The target was ferrous iron transport protein A from Eubacteriales.

Target sequence: MELGLDAMAPGQRGRIATLVGSGPMARRLGDLGFVQGTGITCLYRSPAGDPTAYGIRGTVIALRKQDAARVRVRL

Starting nanobody, numbered sequentially along its chain: QVQLQESGGGLVQAGGSLRLSCAASGRTSSIIVTGWYRQAPGKERELVATIDTDGRTNYADSVRGRFTIARDNAKNTVYLQMNSLNPEDTAVYYCNALDPSSPDSIIKSYWGQGTQVTVSS

Here is the predicted structure of the unmutated complex.
Amino acid sequence: MELGLDAMAPGQRGRIATLVGSGPMARRLGDLGFVQGTGITCLYRSPAGDPTAYGIRGTVIALRKQDAARVRVRL
Amino acid sequence: QVQLQESGGGLVQAGGSLRLSCAASGRTSSIIVTGWYRQAPGKERELVATIDTDGRTNYADSVRGRFTIARDNAKNTVYLQMNSLNPEDTAVYYCNALDPSSPDSIIKSYWGQGTQVTVSS
Repeated sequence: MELGLDAMAPGQRGRIATLVGSGPMARRLGDLGFVQGTGITCLYRSPAGDPTAYGIRGTVIALRKQDAARVRVRL
Repeated sequence: QVQLQESGGGLVQAGGSLRLSCAASGRTSSIIVTGWYRQAPGKERELVATIDTDGRTNYADSVRGRFTIARDNAKNTVYLQMNSLNPEDTAVYYCNALDPSSPDSIIKSYWGQGTQVTVSS
């Protein structure tokens, strides 16, 4: 099952399938490990629904919904 | 910005208990979630427990029922009560806090230095 990272629920684990788009933000995300095949876990979503915290490559990074939506994950 | 200091680690026999503390200092009012992570030798860092500003908690399956995370707002401190410890709980335990006050679209978290927990059989 493939979905946008912004739709991933806390507790779910997956692997990154693709990163949509190009340019500086896409490069920043790639440098942090948002590349095909990397394991990712959804850790916490703020009660307001934004931002969401993810575990990736042994660290914790939060993304706002518009940035998380750039990432496709396979569960 | 935010500094985190863990304490309470040490050597304990299997079946025993420890309480870890994570004291936050600096600009702590914007923290929305604090958590404990652990890393055993040769393994990846893994989530243990989190607590948010509303007191909502989340636990890894491996520790559910044995560990309890709690927050003392007066002390800006988050605790991890670890009961029924076994040797597989041996790891360096790290505190992590998320503060979304940065204008950056990518919000990085803060980490403590870690505290060693060793459970002997």

Every structure and binding outcome here was predicted by computer, and none was measured in an experiment.

The first mutant carried S109→D in the binder's CDR3. The serine lay against target V60 and hydrogen-bonded to its backbone through both main chain and side chain. With this mutation, the prediction was a poorer binder than the running best, the starting design. The model could not place the mutant reliably, perhaps because a larger, charged group fitted badly so close to the target's backbone.

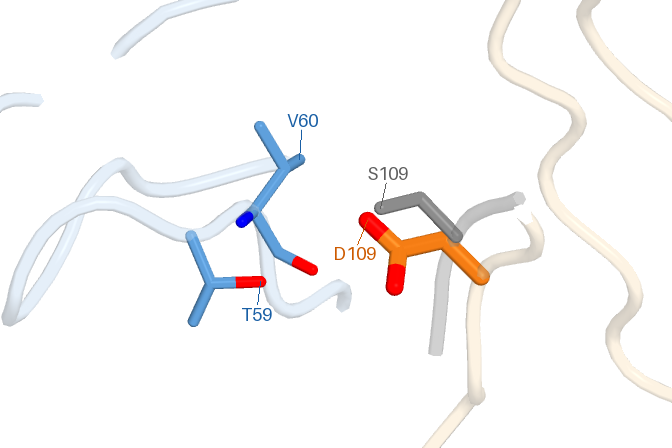
S109→D beside target T59 and V60, with the old side chain in gray, the new one in orange and target residues in blue. Here and below, any dashes link polar atoms that lie close in one sampled model; the text follows the consensus of the predictions, so the two can differ.

Next came S109→N, replacing the same serine against target V60. The computed outcome was a binder likely looser than the running best. Again no dependable complex emerged. Asparagine is neutral, so charge alone seemed an unlikely explanation, and lack of room a more plausible one.

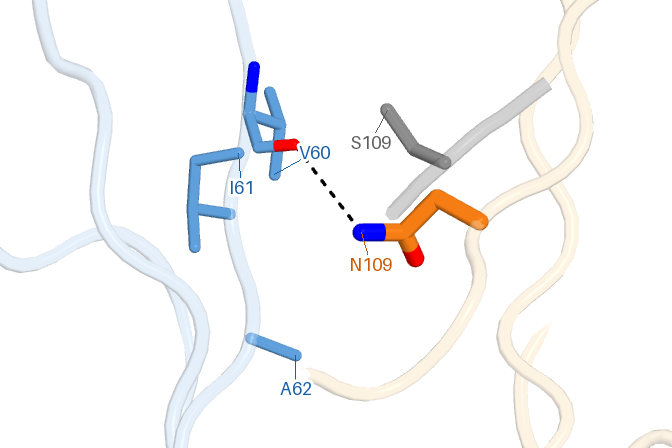
S109→N beside target V60, I61 and A62.

The next mutant combined I32→A in CDR1 with K108→L in CDR3. The isoleucine rested on target Y44, while the lysine only grazed target L32 and V60. The pair was predicted to improve binding, and became the running best. Alanine still reached Y44, and leucine settled against target I61. Binder T53 and P100 picked up target P47 and P51, respectively, although binder V33 left Y44 and binder D104 lost its salt bridge to target R28. Leucine plausibly suited this greasy patch better than lysine, but the two mutations were not tested separately.

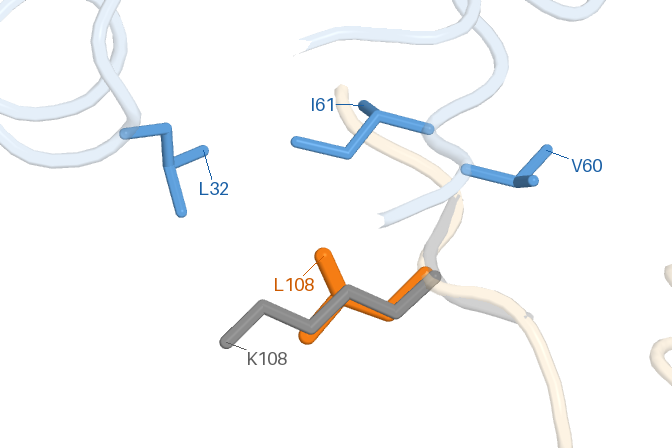
K108→L with target L32, V60 and I61.

On that background came A32→L, N58→K and P100→V. The alanine touched target Y44, the CDR2 asparagine had no lasting partner, and the CDR3 proline lay on target P51. Together they gave what was expected to be a poorer binder than the running best. Leucine met target S46 instead of Y44, lysine merely brushed target P10, L43 and Y44, and valine kept P51. Binder V33 regained Y44 and binder S105 gained hydrogen bonds to target R64 and D67, while binder T53 left target P47. These mixed changes did not single out a cause.

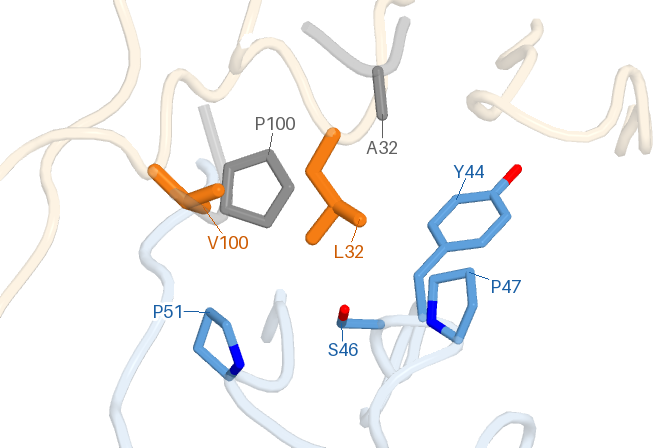
P100→V and A32→L with target Y44, S46, P47 and P51.

R56→M changed a CDR2 arginine that just reached target P10. The modelled binder was about on par with the running best, which stayed in place. Methionine found no regular partner, suggesting that the arginine had contributed little at this stage.

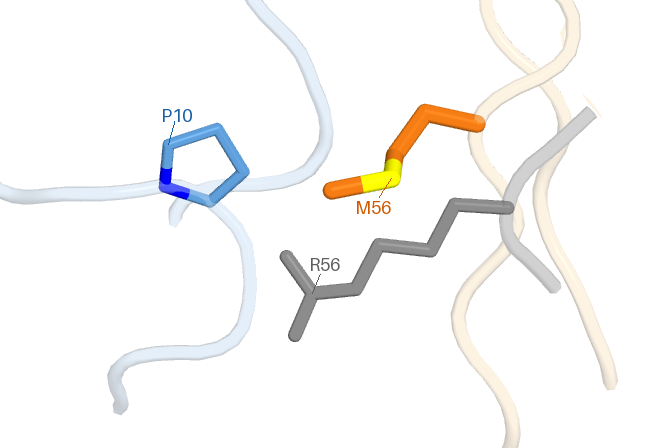
R56→M near target P10.

Then came T53→E, L98→I and S102→G. The CDR2 threonine lay on target Y44 and P47. In CDR3, the leucine covered target A53, V60 and A62, and the serine made a backbone hydrogen bond to target R64. This combination was predicted to impair binding. The model found no convincing arrangement. A charge beside the tyrosine and proline rings, a reshaped hydrophobic contact or a floppier loop could each have contributed.

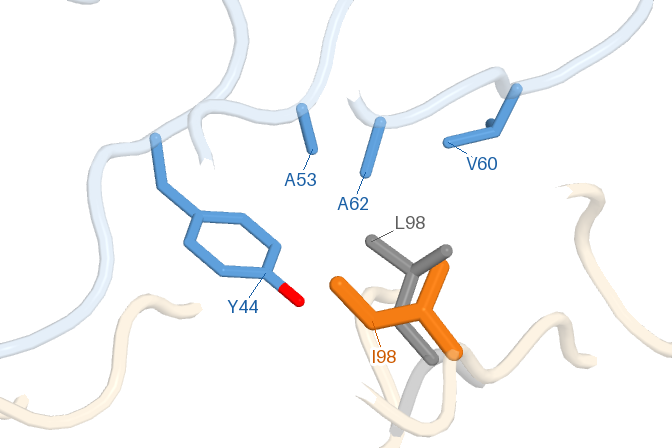
L98→I with target Y44, A53, V60 and A62.

L98→I was then made alone, replacing the leucine over target A53, V60 and A62. This was expected to be about as good a binder as the running best, and was not kept. Isoleucine held A62 and traded the other contacts for target Y44, while binder L108 slipped off target I61. The previous loss therefore probably involved T53→E or S102→G, alone or in combination.

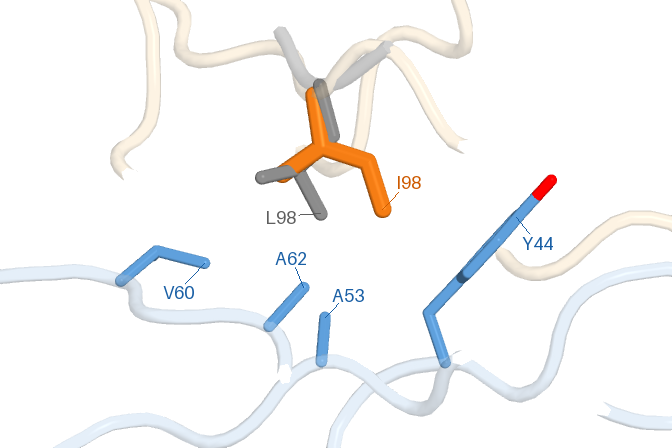
The single mutation L98→I with target Y44, A53, V60 and A62.

The following mutant had D52→E in CDR2, with S102→N and D104→S in CDR3. Binder D52 rested on target Y44, S102 made its backbone bond to target R64, and D104 skimmed that arginine. The predicted outcome was looser binding than the running best. All those contacts survived, and binder T50 gained target L43, so the contacts did not explain the decline.

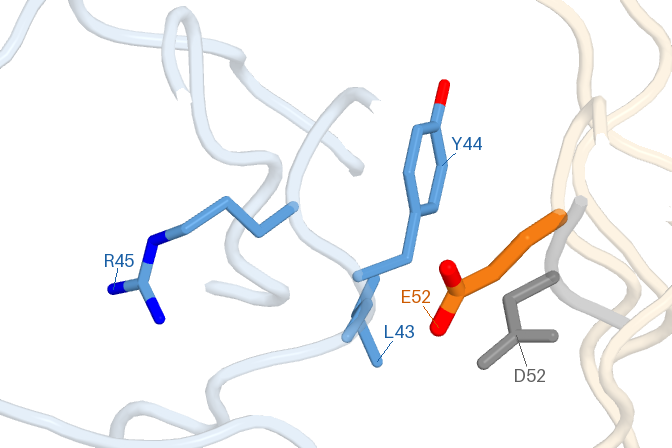
D52→E with target L43, Y44 and R45.

R56→N returned to the arginine at the fringe of target P10. It made no appreciable difference to predicted binding, and the arginine stayed. Asparagine, like methionine, made no lasting contact, so the position appeared tolerant.

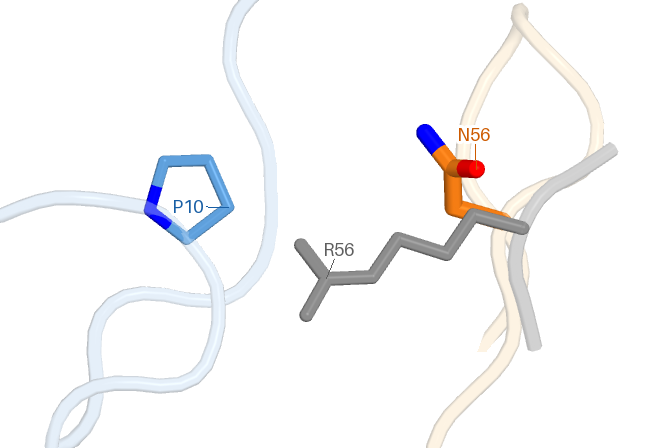
R56→N near target P10.

N58→L replaced the CDR2 asparagine that had no consistent contact with the target. With leucine there, the prediction was a better binder, and it became the running best. The new side chain nestled against target G11 and L43. It presumably buried nonpolar surface that asparagine had left unused, and that lysine had only brushed in the earlier combination.

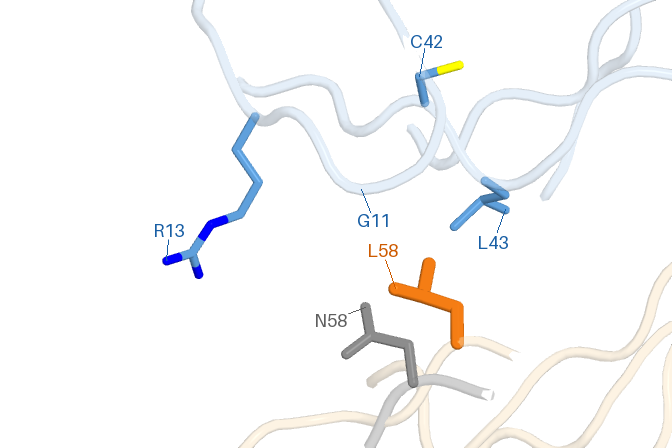
N58→L with target G11, R13, C42 and L43.

S109→Y put an aromatic ring in place of the serine that lay against target V60 and bonded to its backbone. The computed result was a binder likely far looser than the running best. No credible complex was obtained. As with aspartate and asparagine, crowding was the natural inference, and tyrosine was the bulkiest of them.

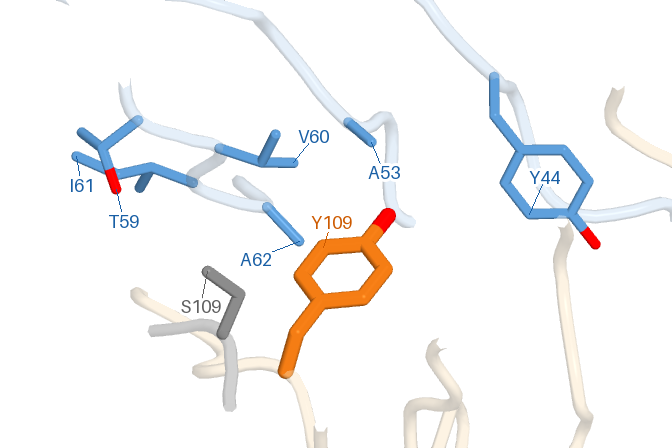
S109→Y with target Y44, A53, T59, V60, I61 and A62.

I107→K changed a CDR3 isoleucine that leaned on target P51 and A62 and paired its backbone with that of A62. The mutation was expected to impair binding. Lysine kept the A62 contacts but lost P51, and brought its positive charge close to target R64. Binder S102 and D104 both lost their backbone bonds to that arginine. Repulsion and lost packing apparently outweighed the gains elsewhere, which included a restored salt bridge from binder D104 to target R28.

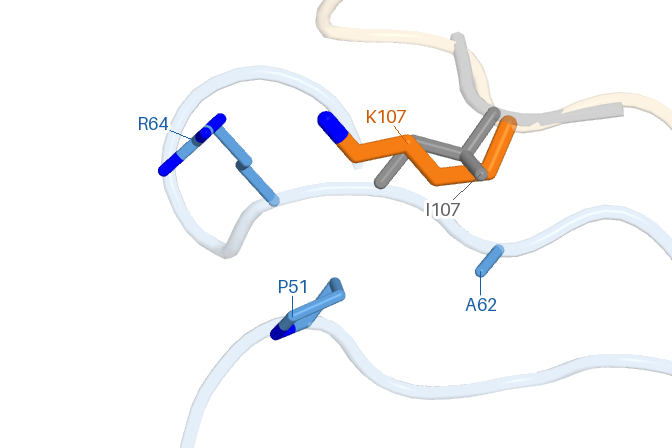
I107→K with target P51, A62 and R64.

L58→I was next paired with S109→G. The leucine sat on target G11 and L43, and the serine still lay against target V60, bonded to its backbone. This mutant was predicted to be a far better binder, and took over as the running best. Isoleucine added target T41 to the existing contacts, while glycine hardly met V60. Binder A32 and V33 now lay on target Y44 and binder Y37 on target G58, whereas binder T34 left Y44 and binder T53 left target P47. Removing the side chain at 109 may have let the binder seat more comfortably, though the branched residue at 58 could equally have been responsible.

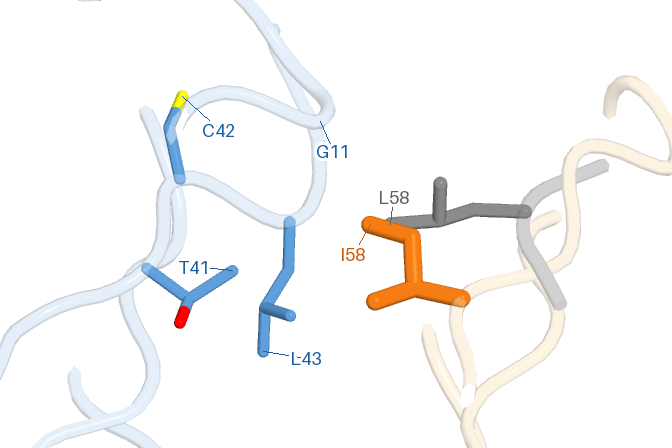
L58→I with target G11, T41, C42 and L43.

Then valines went in together: T50→V and D52→V in CDR2, and N96→V in CDR3. The old residues rested on target L43, Y44 and V60, respectively. The modelled outcome was a binder likely tighter than the running best, which it replaced. Binder V52 and V96 kept their partners, while V50 had no persistent contact. New hydrogen bonds ran from binder Y37, R56 and G109 to the backbones of target T59, L43 and V60, respectively, and R56 left target P10. Replacing polar groups against nonpolar surfaces plausibly made burial less costly, although no single valine could be credited.

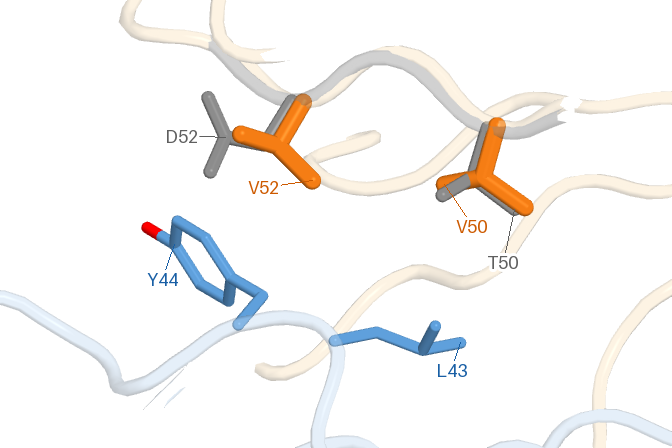
D52→V and T50→V with target L43 and Y44.

Another mutant enlarged CDR3 side chains with L98→F, I107→Y and G109→N. The leucine covered target V60, I61 and A62, the isoleucine held target P51 and A62, and the glycine paired its backbone with that of V60. These mutations were predicted to impair binding severely. The model could not settle on a complex, which suggested overcrowding along this target strand. Asparagine at 109 had already fared poorly alone, so the aromatic rings were not necessarily to blame.

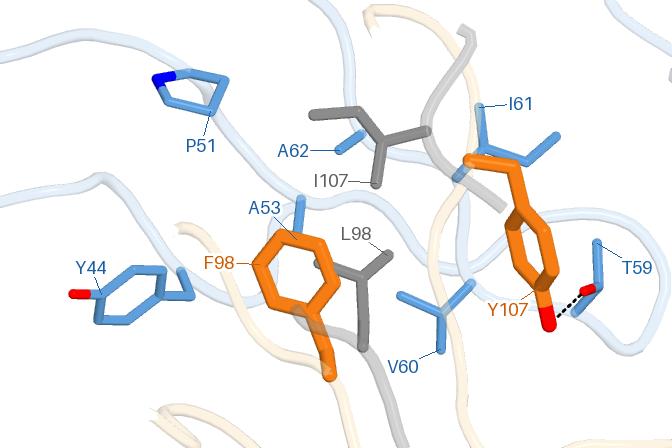
I107→Y and L98→F with target Y44, P51, A53, T59, V60, I61 and A62.

S105→G removed a CDR3 serine that hydrogen-bonded to target R28. With glycine there, the prediction was a poorer binder than the running best. The bond disappeared, leaving only glancing contacts with target A62, R64 and D67. Losing the hydroxyl, and perhaps loosening the loop, was the likely cost.

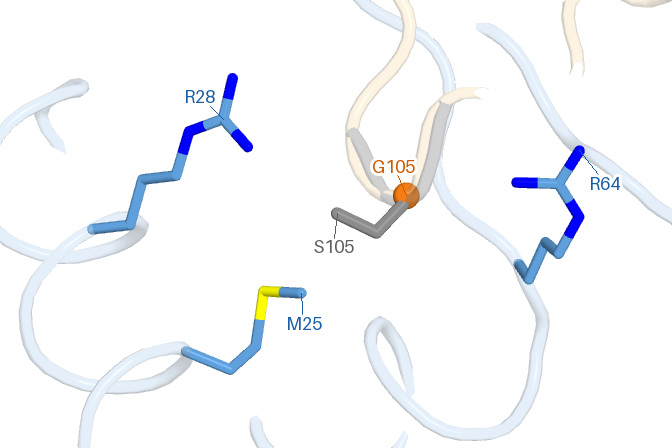
S105→G with target M25, R28 and R64.

The best design overall was thus the mutant with the added valines. Relative to the start, it carried I32→A, T50→V, D52→V, N58→I, N96→V, K108→L and S109→G. It was predicted to bind far better than the starting nanobody, with a confidently modelled interface.

Its sequence: QVQLQESGGGLVQAGGSLRLSCAASGRTSSIAVTGWYRQAPGKERELVAVIVTDGRTIYADSVRGRFTIARDNAKNTVYLQMNSLNPEDTAVYYCVALDPSSPDSIILGYWGQGTQVTVSS

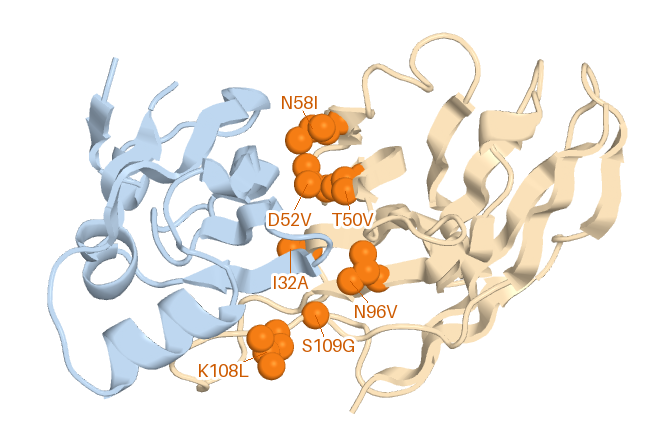
The whole final complex, with the target in pale blue, the binder in pale orange and the side chains that differ from the start as orange spheres.

Taken together, the predictions favored a CDR3 lying close along the target's V60–A62 strand, with backbone hydrogen bonds from binder 107 and 109. They favored aliphatic side chains around it: valine at 96, leucine or isoleucine at 98, isoleucine at 107 and leucine at 108. The best design had glycine at 109, although that choice, like those at 96 and 108, was tested only in combination. Binder I106, never mutated, sat among target M25, R28, L29, L32, I61 and L63. Nearby, serine at binder 105 held target R28, and the backbones of binder 102 and 104 held target R64.

On the neighboring patch, the predictions favored leucine or isoleucine at binder 58 against target L43, and compact nonpolar residues at binder 32, 33 and 52 around target Y44. Binder framework residues Y37, R45 and W111 met the target's G58–V60 stretch, and binder D61 formed a salt bridge with target R13, though none of these was varied.

The predictions argued against the residues larger than serine tried at binder 109, against lysine at 107 beside target R64, against removing the hydroxyl at 105, and against enlarging several side chains at once along the target's strand.